# Reading a nanobody interface on a DinB family protein

The target is a DinB family protein from Pseudomonadota: MISPEYAQLLARYNRWMNDKMYAASEQLSDAERKADRGAFFKSIHSTLNHLVWGDAMWLARFTKGTALERSMPTTPGNVDVHAEWDALKAARIKLDDELMIWAGSLDAVWLASDFSWYSGLTKSTRNGPAWQSVTHMFNHQTHHRGQVTTLLVQQKIDLGATDLIMLPQQSDISAA

The binder is a nanobody, and it starts as: EVQLVESGGGLVQAGGSLRLSCVASGITLRNNVTAWYRQPPGNERDWVATIYKDLSLYADSVKGRFTVSRDNAKNTLYLQMNSLEPEDTATYYCWDQQGTIWGQGTLVTVSS

Predicted complex (target, then binder):
């Protein structure tokens, strides 16, 4: 079981890490980002595309039928949703804002509730507590970000701090 | 008892501006996800804008023209609508994540 506050923390961490990771990736040329480096999704560019696809897929599942509903991705998870770097960056920024808002909307009742979603991989409907699927999305983020971090370090690009405990404190902007 | 009361609608010519208000009672908007929706005559309710803390998101059709904001001291959500078009004609509703209720809305009519 996880809390809404836990999910909100991980959404903030995801945004913070993506800001750094995309800034670091910007130091490479387009050809360097797209070069096959032997990673599971081959390149930095394609691994970043997979992260956008995965988050969009899960967010669509979590928001289906709610006021926050978004469209399901129409592309397969192993195809680059965004061939152009600038489009990929813009998509990541928008998606991180959407994830922050979605995490802010969570409550403990929904997180404990039964959650159903269709798996294209198993071609069947899956069921389980919503908090487990939310945990999977954040775990999936960190897993693939770790792959990108390795590729960047191999290109001698310094990403800076990655430890969650170094995340800057968040002020309540509504209290201003 | 949670209540959301929209106001500020009216008749306006294309290119004009309006400011909508949504006063909340029974709930505090400060750290909630809150949003504006609209329902054009004879159509489904459409998302317009969302605010959460320092983040704002907008539907593509209103981006650059509408601004969502919140006054925490007055527990009030605002929608500033500029450069209004006839396609913006709708009943406008506010929404809050905890309430999951809709008020009566406020009608905006944009004449050409």
């Amino acid at each position: 079981m996880i809390s809404p506050e836990y999910a909100q923390l991980l959404a903030r961490y995801n945004r913070w890490m993506n800001d750094k990771m995309y800034a670091a990736s910007e130091q490479l040329s387009d050809a360097e980002r797209k070069a096959d480096r032997g990673a599971f999704f081959k390149s930095i560019h394609s691994t970043l595309n997979h992260l956008v696809w995965g988050d969009a897929m899960w967010l669509a599942r979590f928001t289906k039928g709610t006021a926050l509903e978004r469209s399901m991705p129409t592309t397969p998870g192993n195809v680059d949703v965004h061939a152009e770097w600038d489009a990929l960056k813009a998509a990541r920024i928008k998606l991180d804002d959407e994830l922050m808002i979605w995490a802010g909307s969570l409550d403990a009742v929904w997180l404990a509730s039964d959650f159903s979603w269709y798996s294209g991989l198993t071609k069947s409907t899956r069921n389980g507590p919503a908090w487990q699927s939310v945990t999977h999305m954040f775990n999936h983020q960190t897993h693939h970000r770790g792959q990108v971090t390795t590729l960047l370090v191999q290109q001698k690009i310094d990403l800076g701090a990655t430890d969650l405990i170094m995340l800057p404190q968040q002020s309540d902007i509504s209290a201003a | 008892e949670v209540q959301l009361v929209e106001s500020g609608g009216g008749l306006v010519q294309a290119g004009g501006s309006l400011r909508l208000s949504c006063v909340a009672s029974g709930i505090t908007l400060r750290n909630n996800v809150t949003a504006w929706y609209r329902q054009p005559p004879g159509n489904e309710r459409d998302w317009v804008a969302t605010i959460y803390k320092d983040l704002s998101l907008y539907a593509d059709s209103v981006k650059g023209r509408f601004t969502v904001s919140r006054d925490n001291a007055k527990n009030t959500l605002y929608l500033q609508m500029n450069s209004l078009e006839p396609e913006d004609t709708a009943t406008y509703y506010c929404w809050d994540q905890q309430g999951t209720i809709w008020g009566q809305g406020t009608l905006v009519t944009v004449s050409s």

Residues are numbered sequentially along each chain, without an antibody numbering scheme. All structures and binding changes here are computed, not measured in the lab.

The starting nanobody lies against a helical stretch of the target that includes D97, E98, M100, I101, G104 and S105. Binder residues V33, T50, Y52, L55, L57 and Q97 cover this surface. Binder R30, D54 and N72 reach a target loop at D172, I173 and S174, while binder Y37 and W95 meet target A67 in another loop. This design is our first running best.

## 1. G99T

Does G99T impair binding to the target? Yes, binding is predicted to be impaired. Binder G99, in CDR3, has no steady target contact, yet with threonine there the nanobody finds no reliable placement. Contacts cannot explain this, though the loop may need glycine's backbone freedom.

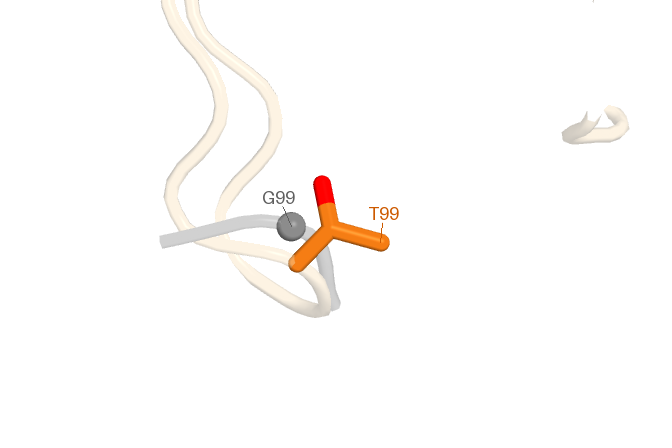
G99T, with no target residue near enough to draw; close-ups show the old side chain in gray, the new in orange and target residues in blue. Only one of the repeated predictions is pictured each time, with dashes for its possible hydrogen bonds; only those that persist from model to model count as bonds in the text.

## 2. Y52I

Does Y52I make the nanobody a weaker binder? Yes, weaker in the prediction. In CDR2, Y52 rests against target M100, I101 and G104, and the isoleucine mutant has no convincing bound arrangement. Glycine leaves a helix surface open, and a flat ring probably covers it better than a short, branched chain.

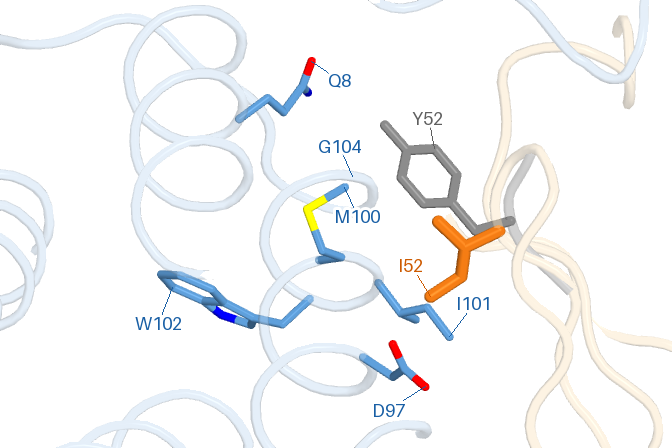
Y52I, laid onto the earlier pose, near target M100, I101 and G104.

## 3. Y52R, D54S and L57Y

Would a mutant with Y52R, D54S and L57Y lose its grip? Yes, its grip is expected to loosen. In CDR2, Y52 covers the target helix, D54 touches target I173, and L57 lies against target D97, E98 and I101. With all three replaced, the docking becomes uncertain. Losing the ring at 52 could matter, but we cannot separate the mutations.

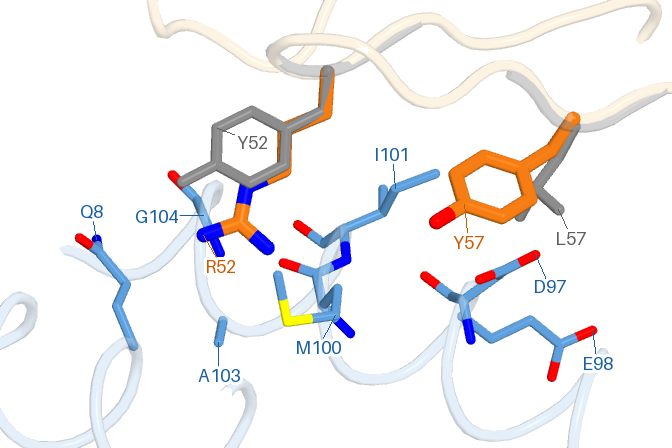
Y52R and L57Y, laid onto the earlier pose, near target D97, E98, M100 and I101.

## 4. R30S and Q97N

Do R30S and Q97N together impair binding? No, they improve predicted binding, and this mutant becomes the running best.

In CDR1, R30 forms a salt bridge with target D172 and a backbone hydrogen bond to S174, whereas serine has no steady contact. In CDR3, the shorter N97 keeps glutamine's contact with target S105 and adds a hydrogen bond to its backbone. Binder L57 also loses touch with target D97. The new bond may help, although neither mutation is tested alone. Notice that a design can give up a salt bridge and still come out ahead.

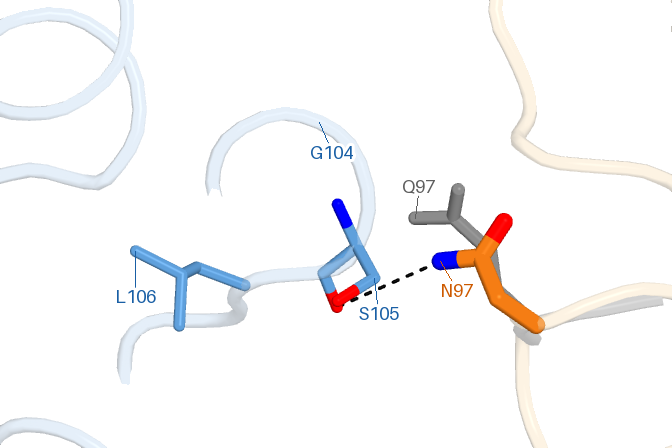
Q97N beside target G104, S105 and L106.

## 5. S56T

Does S56T make a weaker binder? No, computed binding is about unchanged. Neither serine nor threonine at this CDR2 position touches the target steadily, so the extra methyl group seems to have little to act on. Binder Y37 gains packing against target A67, but the running best stands.

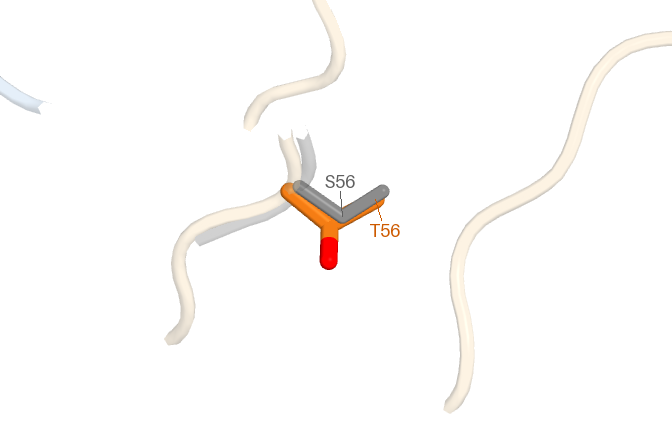
S56T, with no target residue close enough to draw.

## 6. L55Y

Would an L55Y mutant lose its grip? Yes, its predicted grip loosens greatly. Binder L55 sits against D97, M100 and I101 of the target helix, and with tyrosine no dependable complex emerges. The likely trouble is a rigid ring too large for the space.

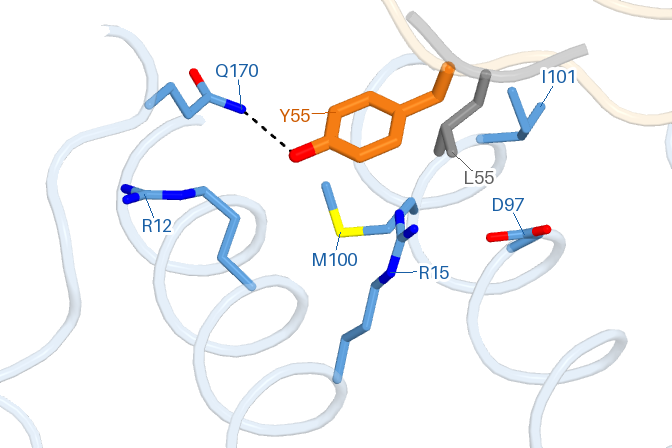
L55Y near target R15, D97, M100 and I101.

## 7. K53L

Does K53L impair binding? Yes, modelled binding is impaired. Binder K53, in CDR2, only grazes target Q170, yet replacing its flexible, charged chain with leucine leaves the placement in doubt. So faint a contact does not explain the loss.

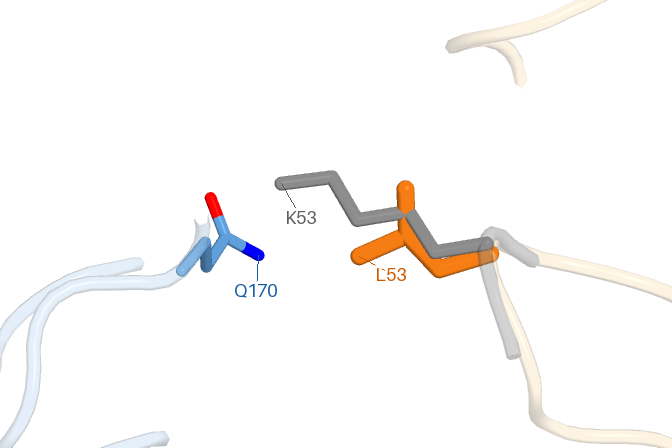
K53L near target Q170.

## 8. K53L, L55A and S56T

Do K53L, L55A and S56T together make a weaker binder? No, a stronger one is predicted, and all three enter the running best.

The nanobody shifts on the target. Where lysine grazed target Q170, L53 packs against both Q170 and I173. A55 keeps leucine's partners, target D97, M100 and I101, and T56 now brushes D97 and I101. Binder D54 gains a salt bridge to target R15. In exchange, binder V33 leaves target I101, W95 leaves A67, and Y37 loses its hydrogen bond to the A67 backbone.

Recall that K53L alone fares worse and S56T alone is neutral. Perhaps the smaller residue at 55 lets CDR2 settle where L53 becomes useful, but L55A is never tested by itself.

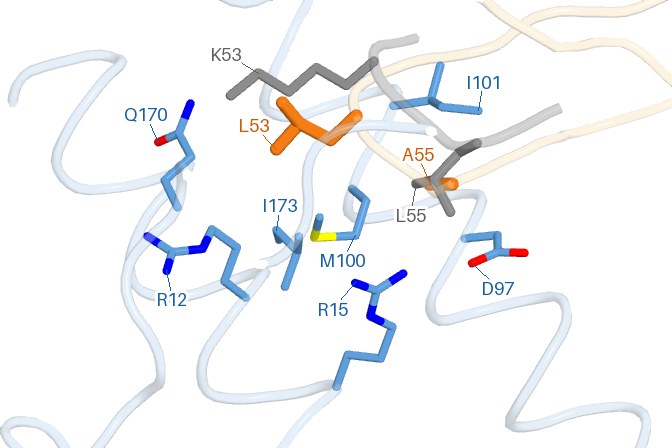
L55A and K53L among target R15, D97, M100, I101, Q170 and I173.

## 9. N31Q, D54N and T56N

Would a mutant with N31Q, D54N and T56N lose its grip? Yes, the expected grip is far looser, so the running best stays. Beforehand, N31 in CDR1 and T56 touch the target only lightly, while D54 pairs with target R15. Afterward there is no trustworthy placement. Asparagine resembles aspartate in shape but lacks its charge, which makes D54N a suspect, though the other mutations may contribute.

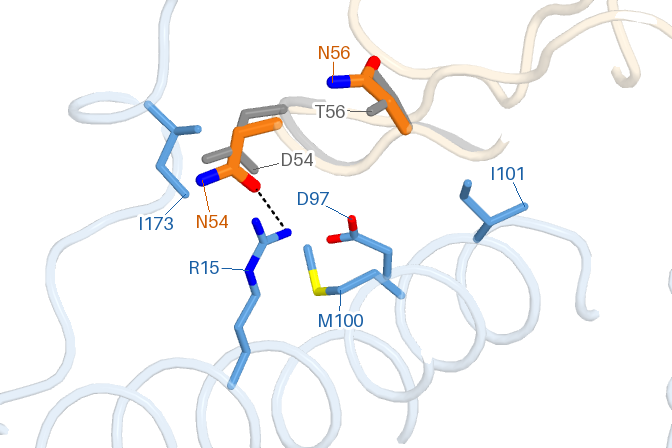
D54N and T56N near target R15, D97, M100 and I101.

## 10. L53Y

Does L53Y impair binding? Yes, predicted binding is severely impaired. Binder L53 touches target Q170 and I173, whereas tyrosine keeps only Q170, and the nanobody shifts. Leucine probably suits the nonpolar I173 in a way that the longer, rigid ring cannot.

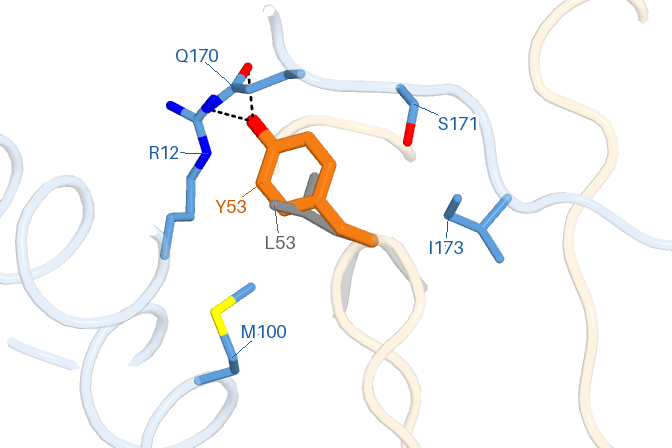
L53Y near target Q170, S171 and I173.

## 11. L57F

Does L57F make a weaker binder? Yes, a much weaker one is predicted. Binder L57 lies against target E98 and I101, and phenylalanine leaves the complex without a well-defined arrangement. Both side chains are hydrophobic, so size and shape are the likelier problem.

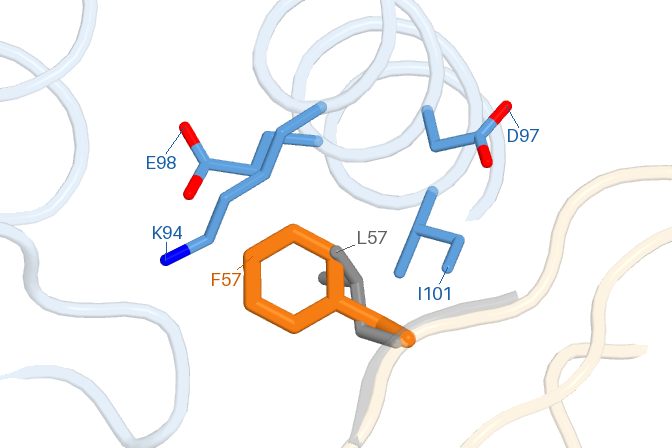
L57F, laid onto the earlier pose, near target K94, D97, E98 and I101.

## 12. A55K

Would an A55K mutant lose its grip? Yes, its modelled grip loosens sharply. Binder A55 fits against target D97, M100 and I101, and with lysine no reliable docking is found. You might hope for a salt bridge to D97, but a long, charged chain probably cannot fit beside the nonpolar M100 and I101. Like L55Y, this suggests limited room.

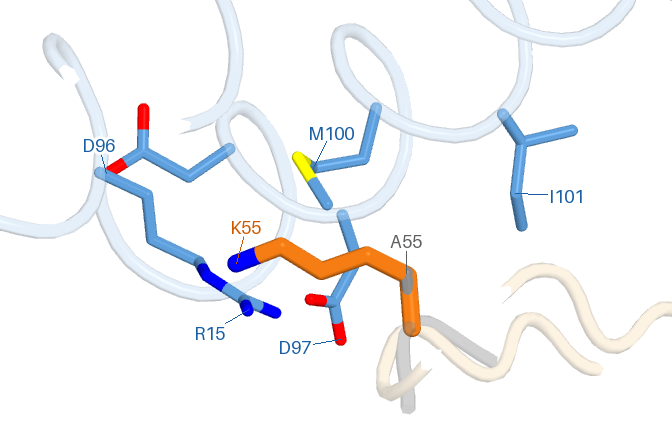
A55K, laid onto the earlier pose, near target R15, D97, M100 and I101.

## 13. Y52H, L53G and T56L

Do Y52H, L53G and T56L together impair binding? Yes, computed binding suffers badly. Binder Y52 covers target M100, I101 and G104, L53 meets Q170 and I173, and T56 brushes the helix. The mutant has no credible pose. A smaller, more polar ring and a deleted side chain could weaken packing on both helix and loop, but we cannot apportion the blame.

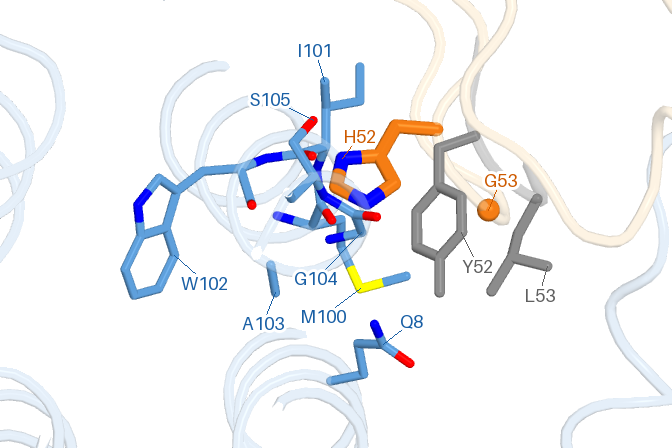
Y52H and L53G, laid onto the earlier pose, near target M100, I101 and G104.

## 14. Q98N

Does Q98N make a weaker binder? No, predicted binding stays about the same. This CDR3 position has no steady target contact with either amide, which may be why shortening it matters little. The running best keeps its glutamine.

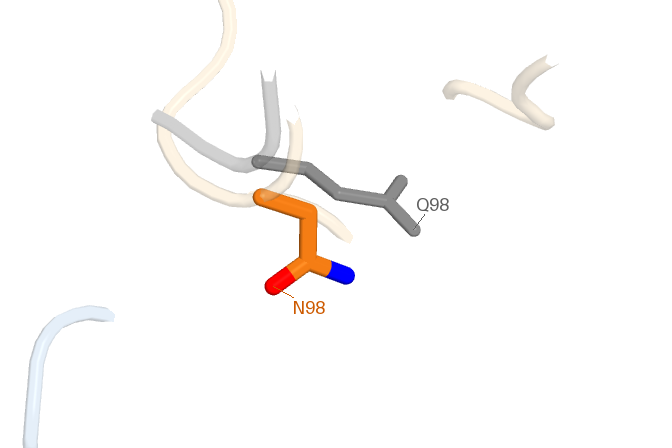
Q98N, with no target residue within drawing range.

## 15. I51V

Would an I51V mutant lose its grip? No, its grip is predicted to tighten, and it becomes the running best.

In CDR2, I51 barely reaches target A175, whereas valine packs against target I173. Its neighbours gain too. Binder L53 forms a backbone-to-backbone hydrogen bond with I173, and binder D54 adds a hydrogen bond to target Q170 and packing against S171. Removing one carbon plausibly lets the target loop lie closer along CDR2.

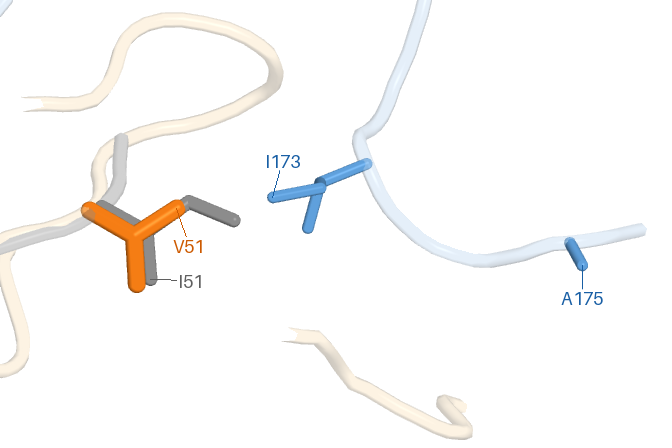
I51V beside target I173 and A175.

## 16. T50W and D54Y

Do T50W and D54Y together impair binding? Yes, the prediction is for poorer binding.

Binder T50 touches target I101, and tryptophan extends that contact to A67 and L68. Y54 packs against target R15, M100 and D172, but lacks aspartate's salt bridge to R15 and hydrogen bond to Q170. Binder L53 picks up target M100 and D172, while V33 loses S105. The added packing may not repay the lost polar bonds, although neither mutation is isolated.

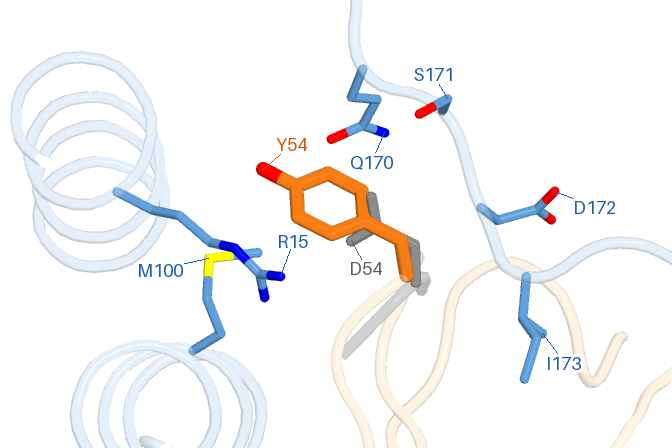
D54Y among target R15, M100, Q170, S171 and D172.

## 17. L53A and D54L

Do L53A and D54L make a weaker binder? Yes, far weaker in the model. Binder L53 and D54 hold the target loop from Q170 to I173, and D54 also pairs with target R15. The mutant has no settled placement. Alanine offers less packing surface, and leucine cannot supply aspartate's charge or side-chain hydrogen bonds, so either mutation could be responsible.

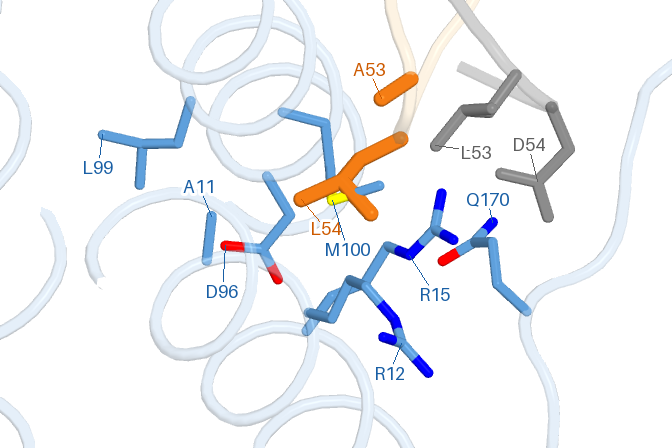
D54L and L53A, laid onto the earlier pose, near target R15, M100 and Q170.

## 18. T100K

Would a T100K mutant lose its grip? No, its computed grip tightens, and it becomes the running best. This CDR3 position of the binder makes no steady target contact as either threonine or lysine, so the contacts leave the gain unexplained.

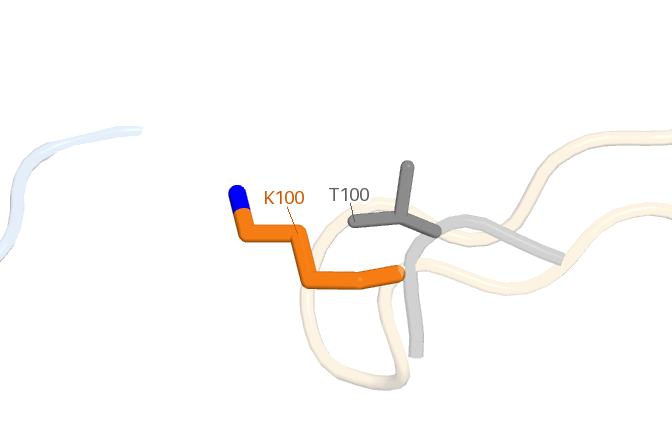
T100K, with no target residue close enough to draw.

## What the target wants

The best design overall carries R30S, I51V, K53L, L55A, S56T, Q97N and T100K. Its interface is modelled with confidence, and its predicted binding is far better than at the start.

Its sequence is: EVQLVESGGGLVQAGGSLRLSCVASGITLSNNVTAWYRQPPGNERDWVATVYLDATLYADSVKGRFTVSRDNAKNTLYLQMNSLEPEDTATYYCWDNQGKIWGQGTLVTVSS

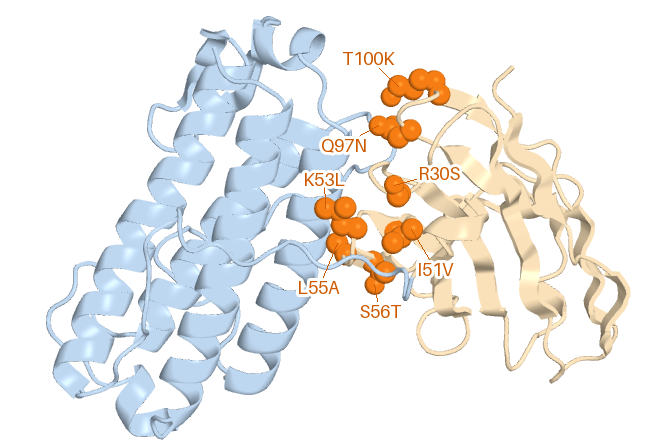
The whole final complex, with the target in pale blue, the binder in pale orange and side chains that differ from the start as orange spheres.

The predictions favor an interface carried mainly by CDR2, spanning the target's helix and loop. On the helix, they favor tyrosine at binder position 52 over target M100, I101 and G104, a small residue at 55, and leucine at 57 against E98 and I101. Binder T50 and V33 complete this surface.

At the target loop, they favor valine at binder position 51 against I173, and leucine at 53, at least alongside A55 and T56. An acidic residue at 54 appears well suited to target R15 and Q170, although every replacement comes with other mutations. In the final model, framework residues also hold this loop: binder R70 forms a salt bridge with target D172, and binder N72 makes hydrogen bonds to D172 and S174. Away from the contacts, glycine at binder position 99 and lysine at 100 are favored for unclear reasons.

The predictions argue against aromatic rings at binder positions 53, 55 and 57, lysine at 55, and giving up the tyrosine at 52 or the charge at 54. This site seems to reward compact side chains that fit closely more than it rewards added bulk.